The binder covers a largely hydrophobic patch on an SRPBCC domain-containing protein from Cyanobacteriota. Helical turns and a connecting loop present leucine, tryptophan and phenylalanine side chains, while a neighbouring strand and loop add a lysine and several small residues.

Target sequence: MNTDSIRFPAEYDPSRCPVHVVHTIEISASPAEVWDHLITAADWQTWQPALSNVRIQDGSRKLSQDATFTFKASGVTSAVEVKEFVPNQRIAWSGRAAGLQAYHIWLITPTPNGCRVLSEETLRGIVPRLLKWFAPNLIHNSNQKWLEALAVRSLATTNSAH

The starting design is an 80-residue minibinder with three helices: EEEDDDDDDEEFMEKPKKKMEELEKAVKNGGDLKEVLEKYLKYFKKMVKKFADIDDDDAQELAKYVFYEVYEEFKRRRRR

Predicted structure:
């Protein structure tokens, strides 16, 4: 997998964070279809059961550059800011919660039959350090499920269109 | 030698390491997996509340996710 377009801010460099996860999936849906689901945060909890209380600060339904939003996952409420936003191609956000800071990058690349989605995240702070020892696979599994749910959602809406 | 480079990390992780070793030992010896994990969950919840300023309800919810992940992993190990 080519990750030449992936760049983390210095404080989130994978070599400096206790948790670093990378996932990819190929989806038989266009980049635009997948992108629309990914950025429509108002609808996430209807198809991503691990998330709740998703709210964009200004009441918008879709994320945009510099948008701030909150969500709850795994018992933890995160305050999030979109740092990079390139329609149909990439979005990155930084997140902050009690004892946890994260940077999450999403990259969508066209393929002949749809697209490939890369999800890459680094986490730092006391909570990721505890999780590394108590439940080392929790973050890996959570982000894999996030990506799989996106794929299922994208395919379901494509197939259900009249 | 009096200087320590990553002393905070080693001390911080010593208790979780011991708890994981106790859990693995109890599972290997045929202990009740749920009962052992309840003790593990209680300890994890205590650590999270102590260090991360998470309230009781949020700590409990996070602990539930940790429980499911650890329980499923040890179920797989025991069946091997």
């Amino acid at each position: 997998m080519n990750t030449d377009s992936i760049r983390f801010p210095a404080e989130y460099d994978p070599s400096r964070c206790p948790v670093h996860v990378v996932h990819t999936i190929e989806i038989s849906a266009s980049p635009a279809e997948v992108w629309d689901h990914l950025i429509t945060a108002a609808d996430w909890q209807t198809w991503q059961p691990a998330l709740s209380n998703v709210r964009i600060q200004d009441g918008s339904r879709k994320l945009s550059q510099d948008a701030t939003f909150t969500f709850k996952a795994s018992g933890v409420t995160s305050a999030v800011e979109v740092k990079e936003f390139v329609p149909n191609q990439r979005i990155a956000w930084s997140g902050r919660a009690a004892g946890l800071q994260a940077y999450h990058i999403w990259l969508i690349t066209p393929t002949p039959n749809g697209c490939r989605v890369l999800s890459e995240e680094t986490l730092r702070g006391i909570v990721p350090r505890l999780l590394k020892w108590f439940a080392p696979n929790l973050i890996h599994n959570s982000n894999q499920k996030w990506l799989e749910a996106l794929a299922v959602r994208s395919l379901a809406t494509t197939n259900s269109a009249h | 030698e009096e200087e320590d480079d990553d002393d905070d990390d080693e001390e911080f992780m010593e208790k979780p390491k011991k708890k994981m070793e106790e859990l693995e030992k109890a599972v290997k010896n045929g202990g009740d997996l749920k009962e052992v994990l309840e003790k593990y969950l209680k300890y994890f919840k205590k650590m999270v509340k102590k260090f991360a300023d998470i309230d009781d309800d949020d700590a409990q919810e996070l602990a539930k996710y940790v429980f499911y992940e650890v329980y499923e992993e040890f179920k797989r190990r025991r069946r091997r």

All structures here are modelled, and every effect on binding comes from a calculation on the interface rather than a measurement. Each trial makes one or more swaps in the template, meaning the best design so far. Swaps always belong to the binder, and target residues are marked as such.

## Trial 1: Helix 1 and the end of helix 2

Problem: What does P16Q/A52L/D53E do to the starting design?

Solution: It is predicted to be very harmful. Binder P16 rests against target F134, while A52 and D53 only graze the target near A98. The variant cannot be placed reliably, so its contacts are unknown. Polarity at 16 or crowding at 52 could be responsible.

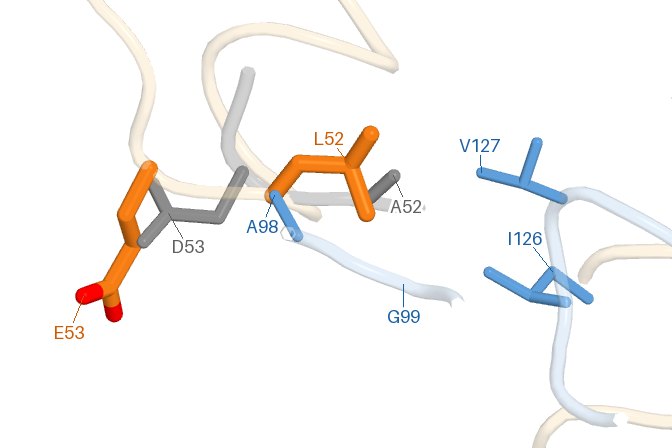
A52L/D53E near target A98, G99, I126 and V127, with old side chains gray, new ones orange and target residues blue. Here and below, any dashes link polar atoms that lie close in one sampled model; some don't hold up in repeat predictions, and the text doesn't count them.

## Trial 2: Reshaping hydrophobic side chains

Problem: How does E1S/F44L/V66I fare?

Solution: These swaps are predicted to be strongly harmful. In the template, F44 meets target L131 and F134, V66 meets target A135, and E1 has no lasting contact. No dependable complex emerges afterwards. Positions 44 and 66 remain hydrophobic, so shape may matter too.

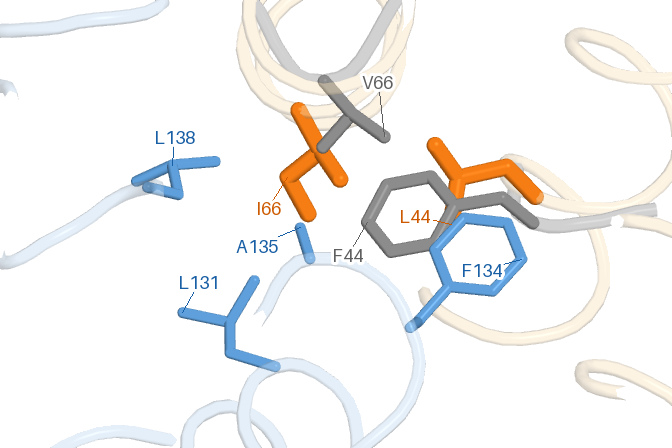
F44L/V66I beside target L131, F134, A135 and L138.

## Trial 3: Helices 2 and 3

Problem: What follows from F44L/A52P/E69N?

Solution: The combination is predicted to be very harmful, and its binding geometry is uncertain. It alters F44 again, along with E69, which hydrogen bonds to target N141. Proline at 52 might also distort helix 2, so no single swap can be blamed.

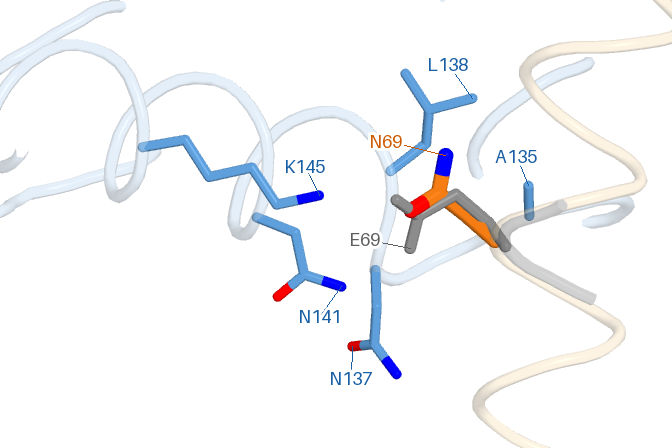
E69N, overlaid on the template's pose, near target N137, L138 and N141.

## Trial 4: A shorter acid

Problem: Does E69D, in helix 3, make a difference?

Solution: Yes, it is predicted to be helpful, and it enters the template. Like glutamate, aspartate lies against target L138 and hydrogen bonds to target N141. It also touches target N137 and bonds to the backbone of target L138. The shorter side chain probably positions its carboxylate better.

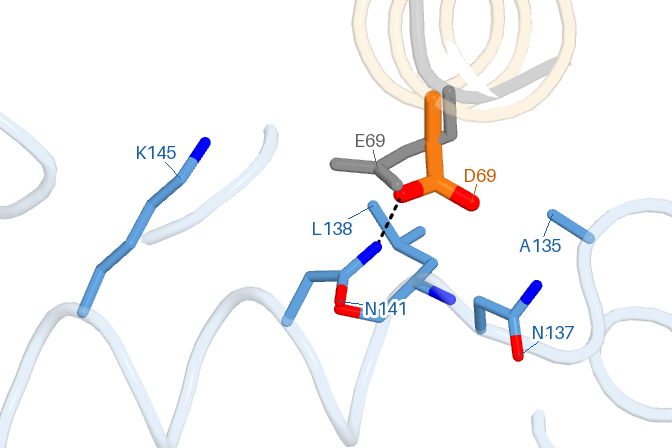
E69D among target N137, L138 and N141.

## Trial 5: Tyrosine, aspartate and leucine

Problem: How does the new template respond to Y40L/D58E/L62K?

Solution: The change is predicted to be severely harmful, with no trustworthy placement. Leucine lacks the hydroxyl that lets Y40 bond to the backbone of target W133 and F134. Lysine brings charge where L62 touches target S74 and V76, and lengthening D58 may disturb its salt bridge to target K72.

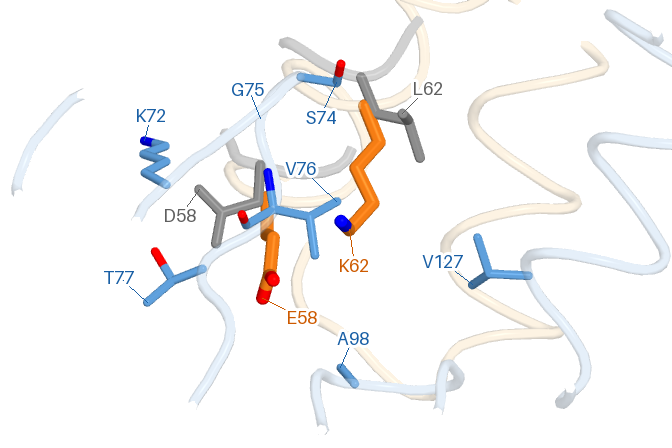
D58E/L62K, overlaid on the template's pose, near target K72, S74 and V76.

## Trial 6: Polar replacements

Problem: What is the effect of M47D/E61N/Y65Q?

Solution: This set is predicted to be very harmful, leaving the complex unresolved. An acid replaces the methionine lying on target L130, position 61 loses the charge that pairs with target K72, and the ring against target S74 disappears. Any of these could contribute.

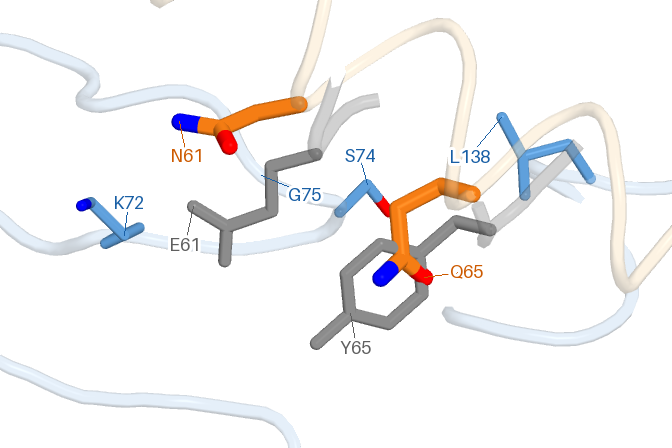
E61N/Y65Q beside target K72, S74 and G75.

## Trial 7: A swap in each helix

Problem: Where does F12M/M47V/D58L lead?

Solution: It is predicted to be highly harmful. Binder F12 and M47 both cover target L130, and D58 pairs with target K72. With no credible model of the new interface, poorer packing and the missing salt bridge are only candidate causes.

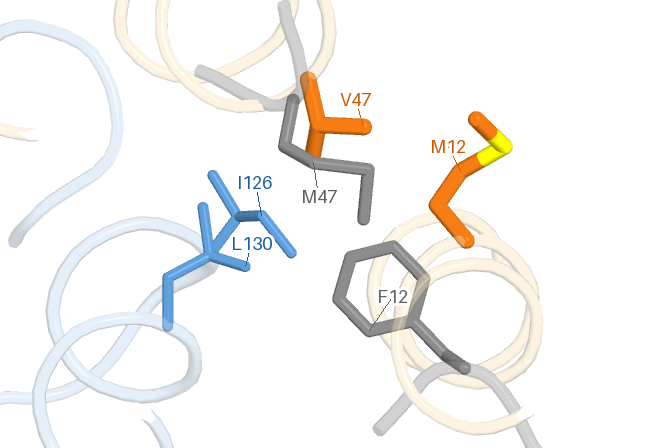
F12M/M47V next to target I126 and L130.

## Trial 8: Methionine to leucine

Problem: What happens with M13L in helix 1?

Solution: The swap is predicted to be harmless, with no clear gain, so M13 stays. Methionine touches target R129, L130 and W133, whereas leucine keeps only the tryptophan. New contacts may compensate: binder V48, F51 and I54 meet target L130, I126 and A98, respectively.

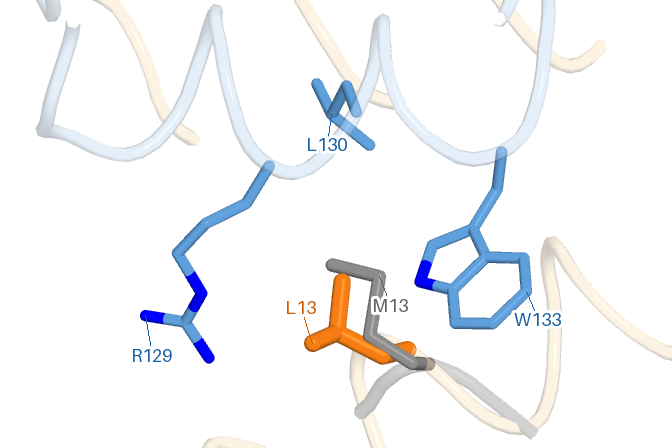
M13L with target R129, L130 and W133.

## Trial 9: Along helix 3

Problem: How does V66E/D69M/E73L compare with the template?

Solution: Together the swaps are predicted to be very harmful, and no convincing arrangement is found. Charge arrives where V66 meets target A135, and methionine cannot reproduce the hydrogen bonds of D69. Both seem likelier causes than replacing E73, which only brushes target N137.

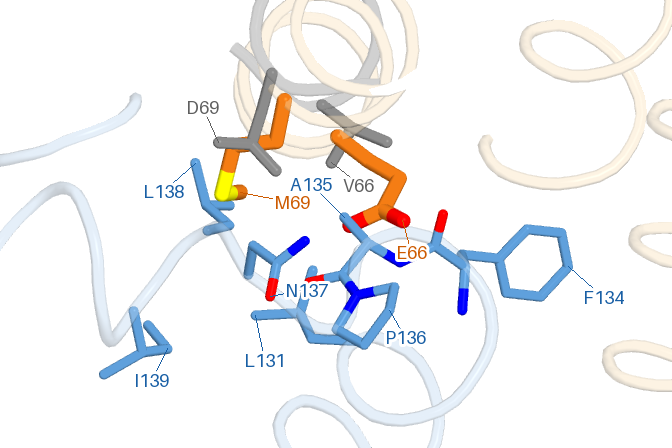
V66E/D69M, overlaid on the template's pose, near target A135, N137 and L138.

## Trial 10: A larger ring

Problem: Does F12W, in helix 1, change the picture?

Solution: It is predicted to be harmless but no real advance, and the template keeps F12. Tryptophan retains target I126 and L130 and reaches target R129, while binder F51 picks up target I126. The added contacts do not explain the level result.

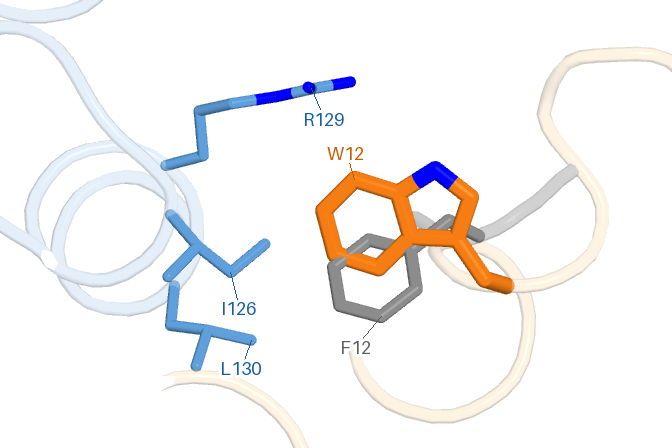
F12W against target I126, R129 and L130.

## Trial 11: Helices 1 and 3

Problem: What comes of E3D/F12V/L62M?

Solution: This trio is predicted to be helpful and is carried forward. Position 62 shifts from target S74 to G75 while keeping target V76, and binder M47 gains target F134. However, V12 gives up the phenylalanine's contacts, binder D9 loses its salt bridge to target R129, and position 3 still has no stable partner. Flexible methionine may fit the target loop better, but its effect is not isolated.

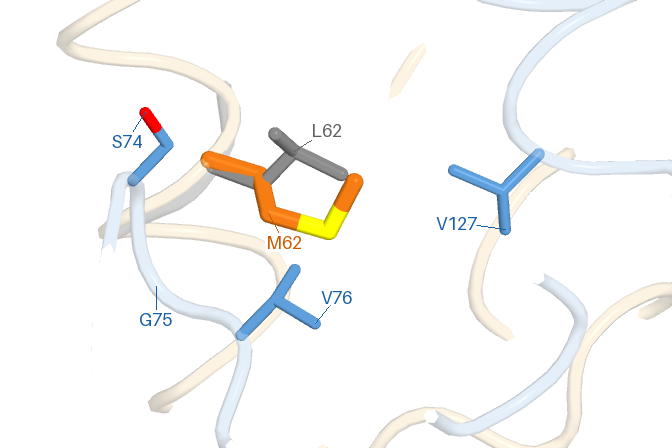
L62M near target S74, G75, V76 and V127.

## Trial 12: Acid to amide

Problem: How does D69N fare?

Solution: Asparagine is predicted to be harmful, so D69 remains. It still touches target L138 but loses the hydrogen bonds to that residue's backbone and to target N141. Binder M47, M62 and V66 also shed contacts, although D9 and M13 gain target R129. Since the side chains are similar in size, the site probably prefers a carboxylate as its hydrogen bond acceptor.

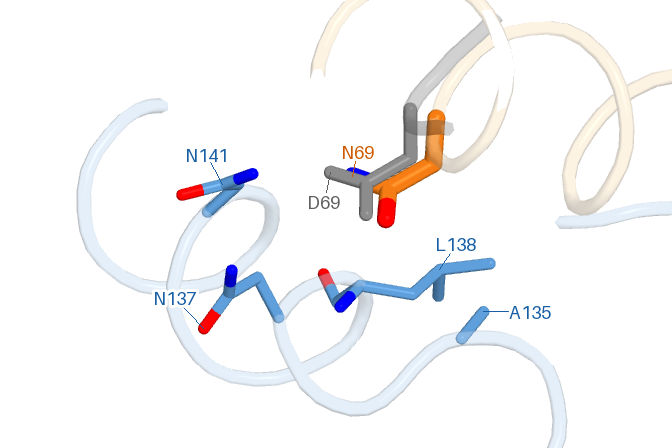
D69N beside target N137, L138 and N141.

## Trial 13: Hydroxyl, sulfur and charge

Problem: What does Y40F/M47A/E61H do?

Solution: It is predicted to be strongly harmful, and the binder's position becomes uncertain. Phenylalanine cannot make the Y40 hydrogen bond to the backbone of target F134. Alanine is probably too short to cover target L130 and F134, and histidine is a poor salt bridge partner for target K72.

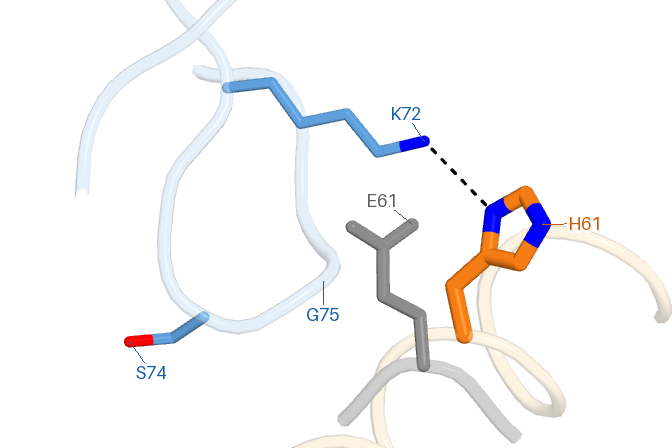
E61H near target K72, S74 and G75.

## Trial 14: Proline and two aspartates

Problem: What should we expect from P16V/D58E/D69S?

Solution: These swaps are predicted to be very harmful. In the template, P16 nestles against target W133 and F134, D58 pairs with target K72, and D69 bonds to target L138 and N141. The new contacts cannot be established, though trial 12 makes the lost carboxylate at 69 a suspect.

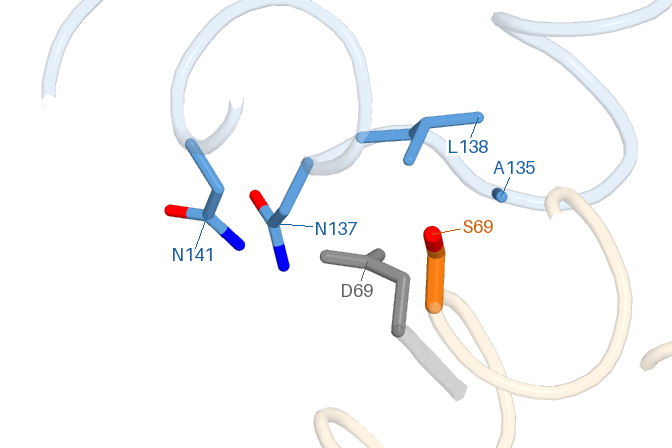
D69S, overlaid on the template's pose, near target N137, L138 and N141.

## Trial 15: Ring to amide

Problem: How does the template take F44N in helix 2?

Solution: This swap alone is predicted to be severely harmful, yielding no reliable complex. F44 sits against target L131 and F134, and a small polar amide presumably cannot cover those nonpolar side chains. It may also weaken the binder's own core.

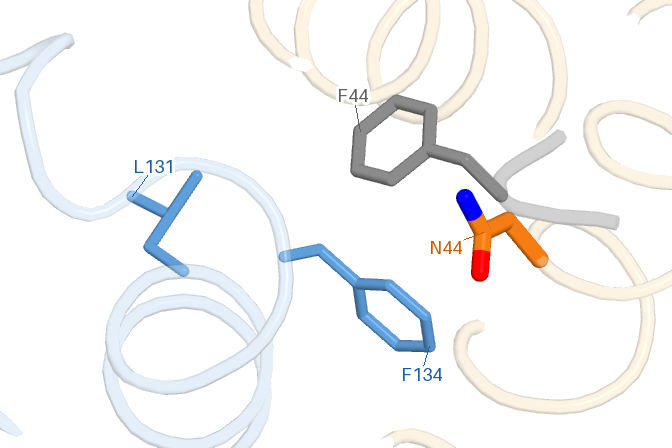
F44N beside target L131 and F134.

## Trial 16: One proline out, another in

Problem: What is the outcome of P16Q/A52P/E73K?

Solution: The set is predicted to be very harmful, with no well-defined binding mode. A52 and E73 hardly touch the target, whereas P16 meets target W133 and F134. A polar group beside those rings, or a proline disrupting helix 2, could account for it.

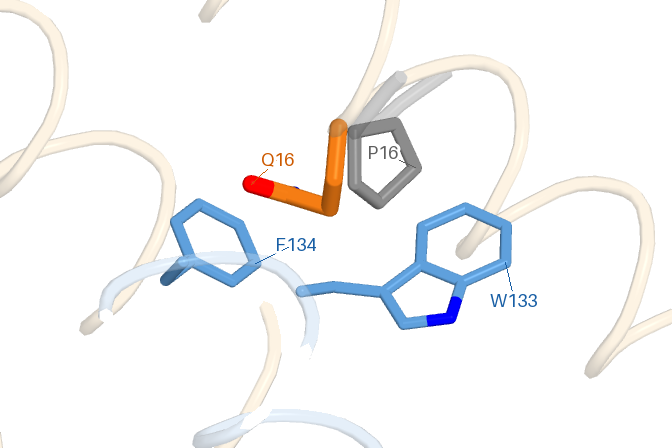
P16Q, overlaid on the template's pose, near target W133 and F134.

## Trial 17: Glycine in helix 1

Problem: What does P16G do by itself?

Solution: Glycine is predicted to be harmful, and P16 is retained. Where proline presses on target W133 and F134, glycine merely skims the latter. Binder V12 gains target L130, while M62 loses target G75. Proline's compact ring likely supplies a surface that suits the aromatic pair.

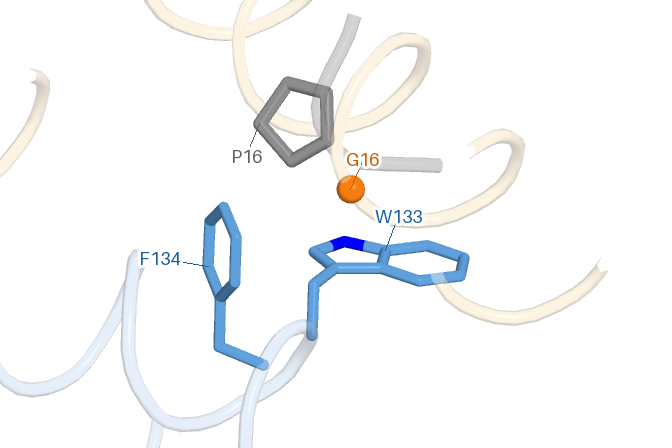
P16G next to target W133 and F134.

## Trial 18: The N-terminus and helix 1

Problem: How does E1S/D7F/M20R turn out?

Solution: It is predicted to be very helpful and becomes the template. Positions 1 and 7 make no persistent target contact before or after. M20 only grazes target F134 and P136, but R20 lies against target W133 and P136 and hydrogen bonds to the backbone of target F134. Binder M13 also gains target R129. Arginine, with a long stem for packing and a tip that donates hydrogen bonds, is a plausible cause, though it is not tested alone.

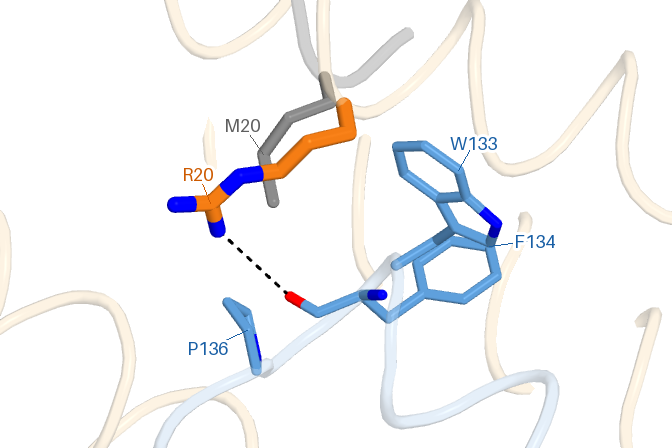
M20R among target W133, F134 and P136.

## The resulting design

The best design carries E1S/E3D/D7F/F12V/M20R/L62M/E69D, and its predicted interface is far better than the starting one.

Final sequence: SEDDDDFDDEEVMEKPKKKREELEKAVKNGGDLKEVLEKYLKYFKKMVKKFADIDDDDAQEMAKYVFYDVYEEFKRRRRR

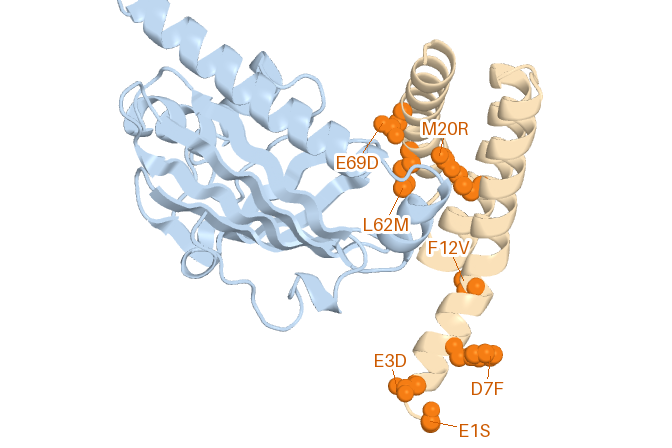
The whole final complex, with the target pale blue, the binder pale orange and side chains that differ from the start as orange spheres.

## What this target wants

The predictions favor nonpolar cover over target L130, L131, W133 and F134. The clearest cases are binder F44 over asparagine and P16 over glycine, with M13, Y43 and M47 packing alongside. Position 13 accepts leucine too, and position 12 tolerates different hydrophobic sizes.

Around that patch, the favored design matches polar groups. Binder Y40 and R20 donate hydrogen bonds to the target backbone at F134. At position 69, facing target L138 and N141, aspartate is preferred to both glutamate and asparagine. Binder D58 and E61 pair with target K72, while hydrophobic M62 and V66 cover target V76 and A135, respectively.

The predictions argue against making the nonpolar contacts polar, removing those acids or the Y40 hydroxyl, and placing proline at 52. This advice is firmest at 16, 44 and 69, where single swaps support it; the other warnings rest on combined swaps.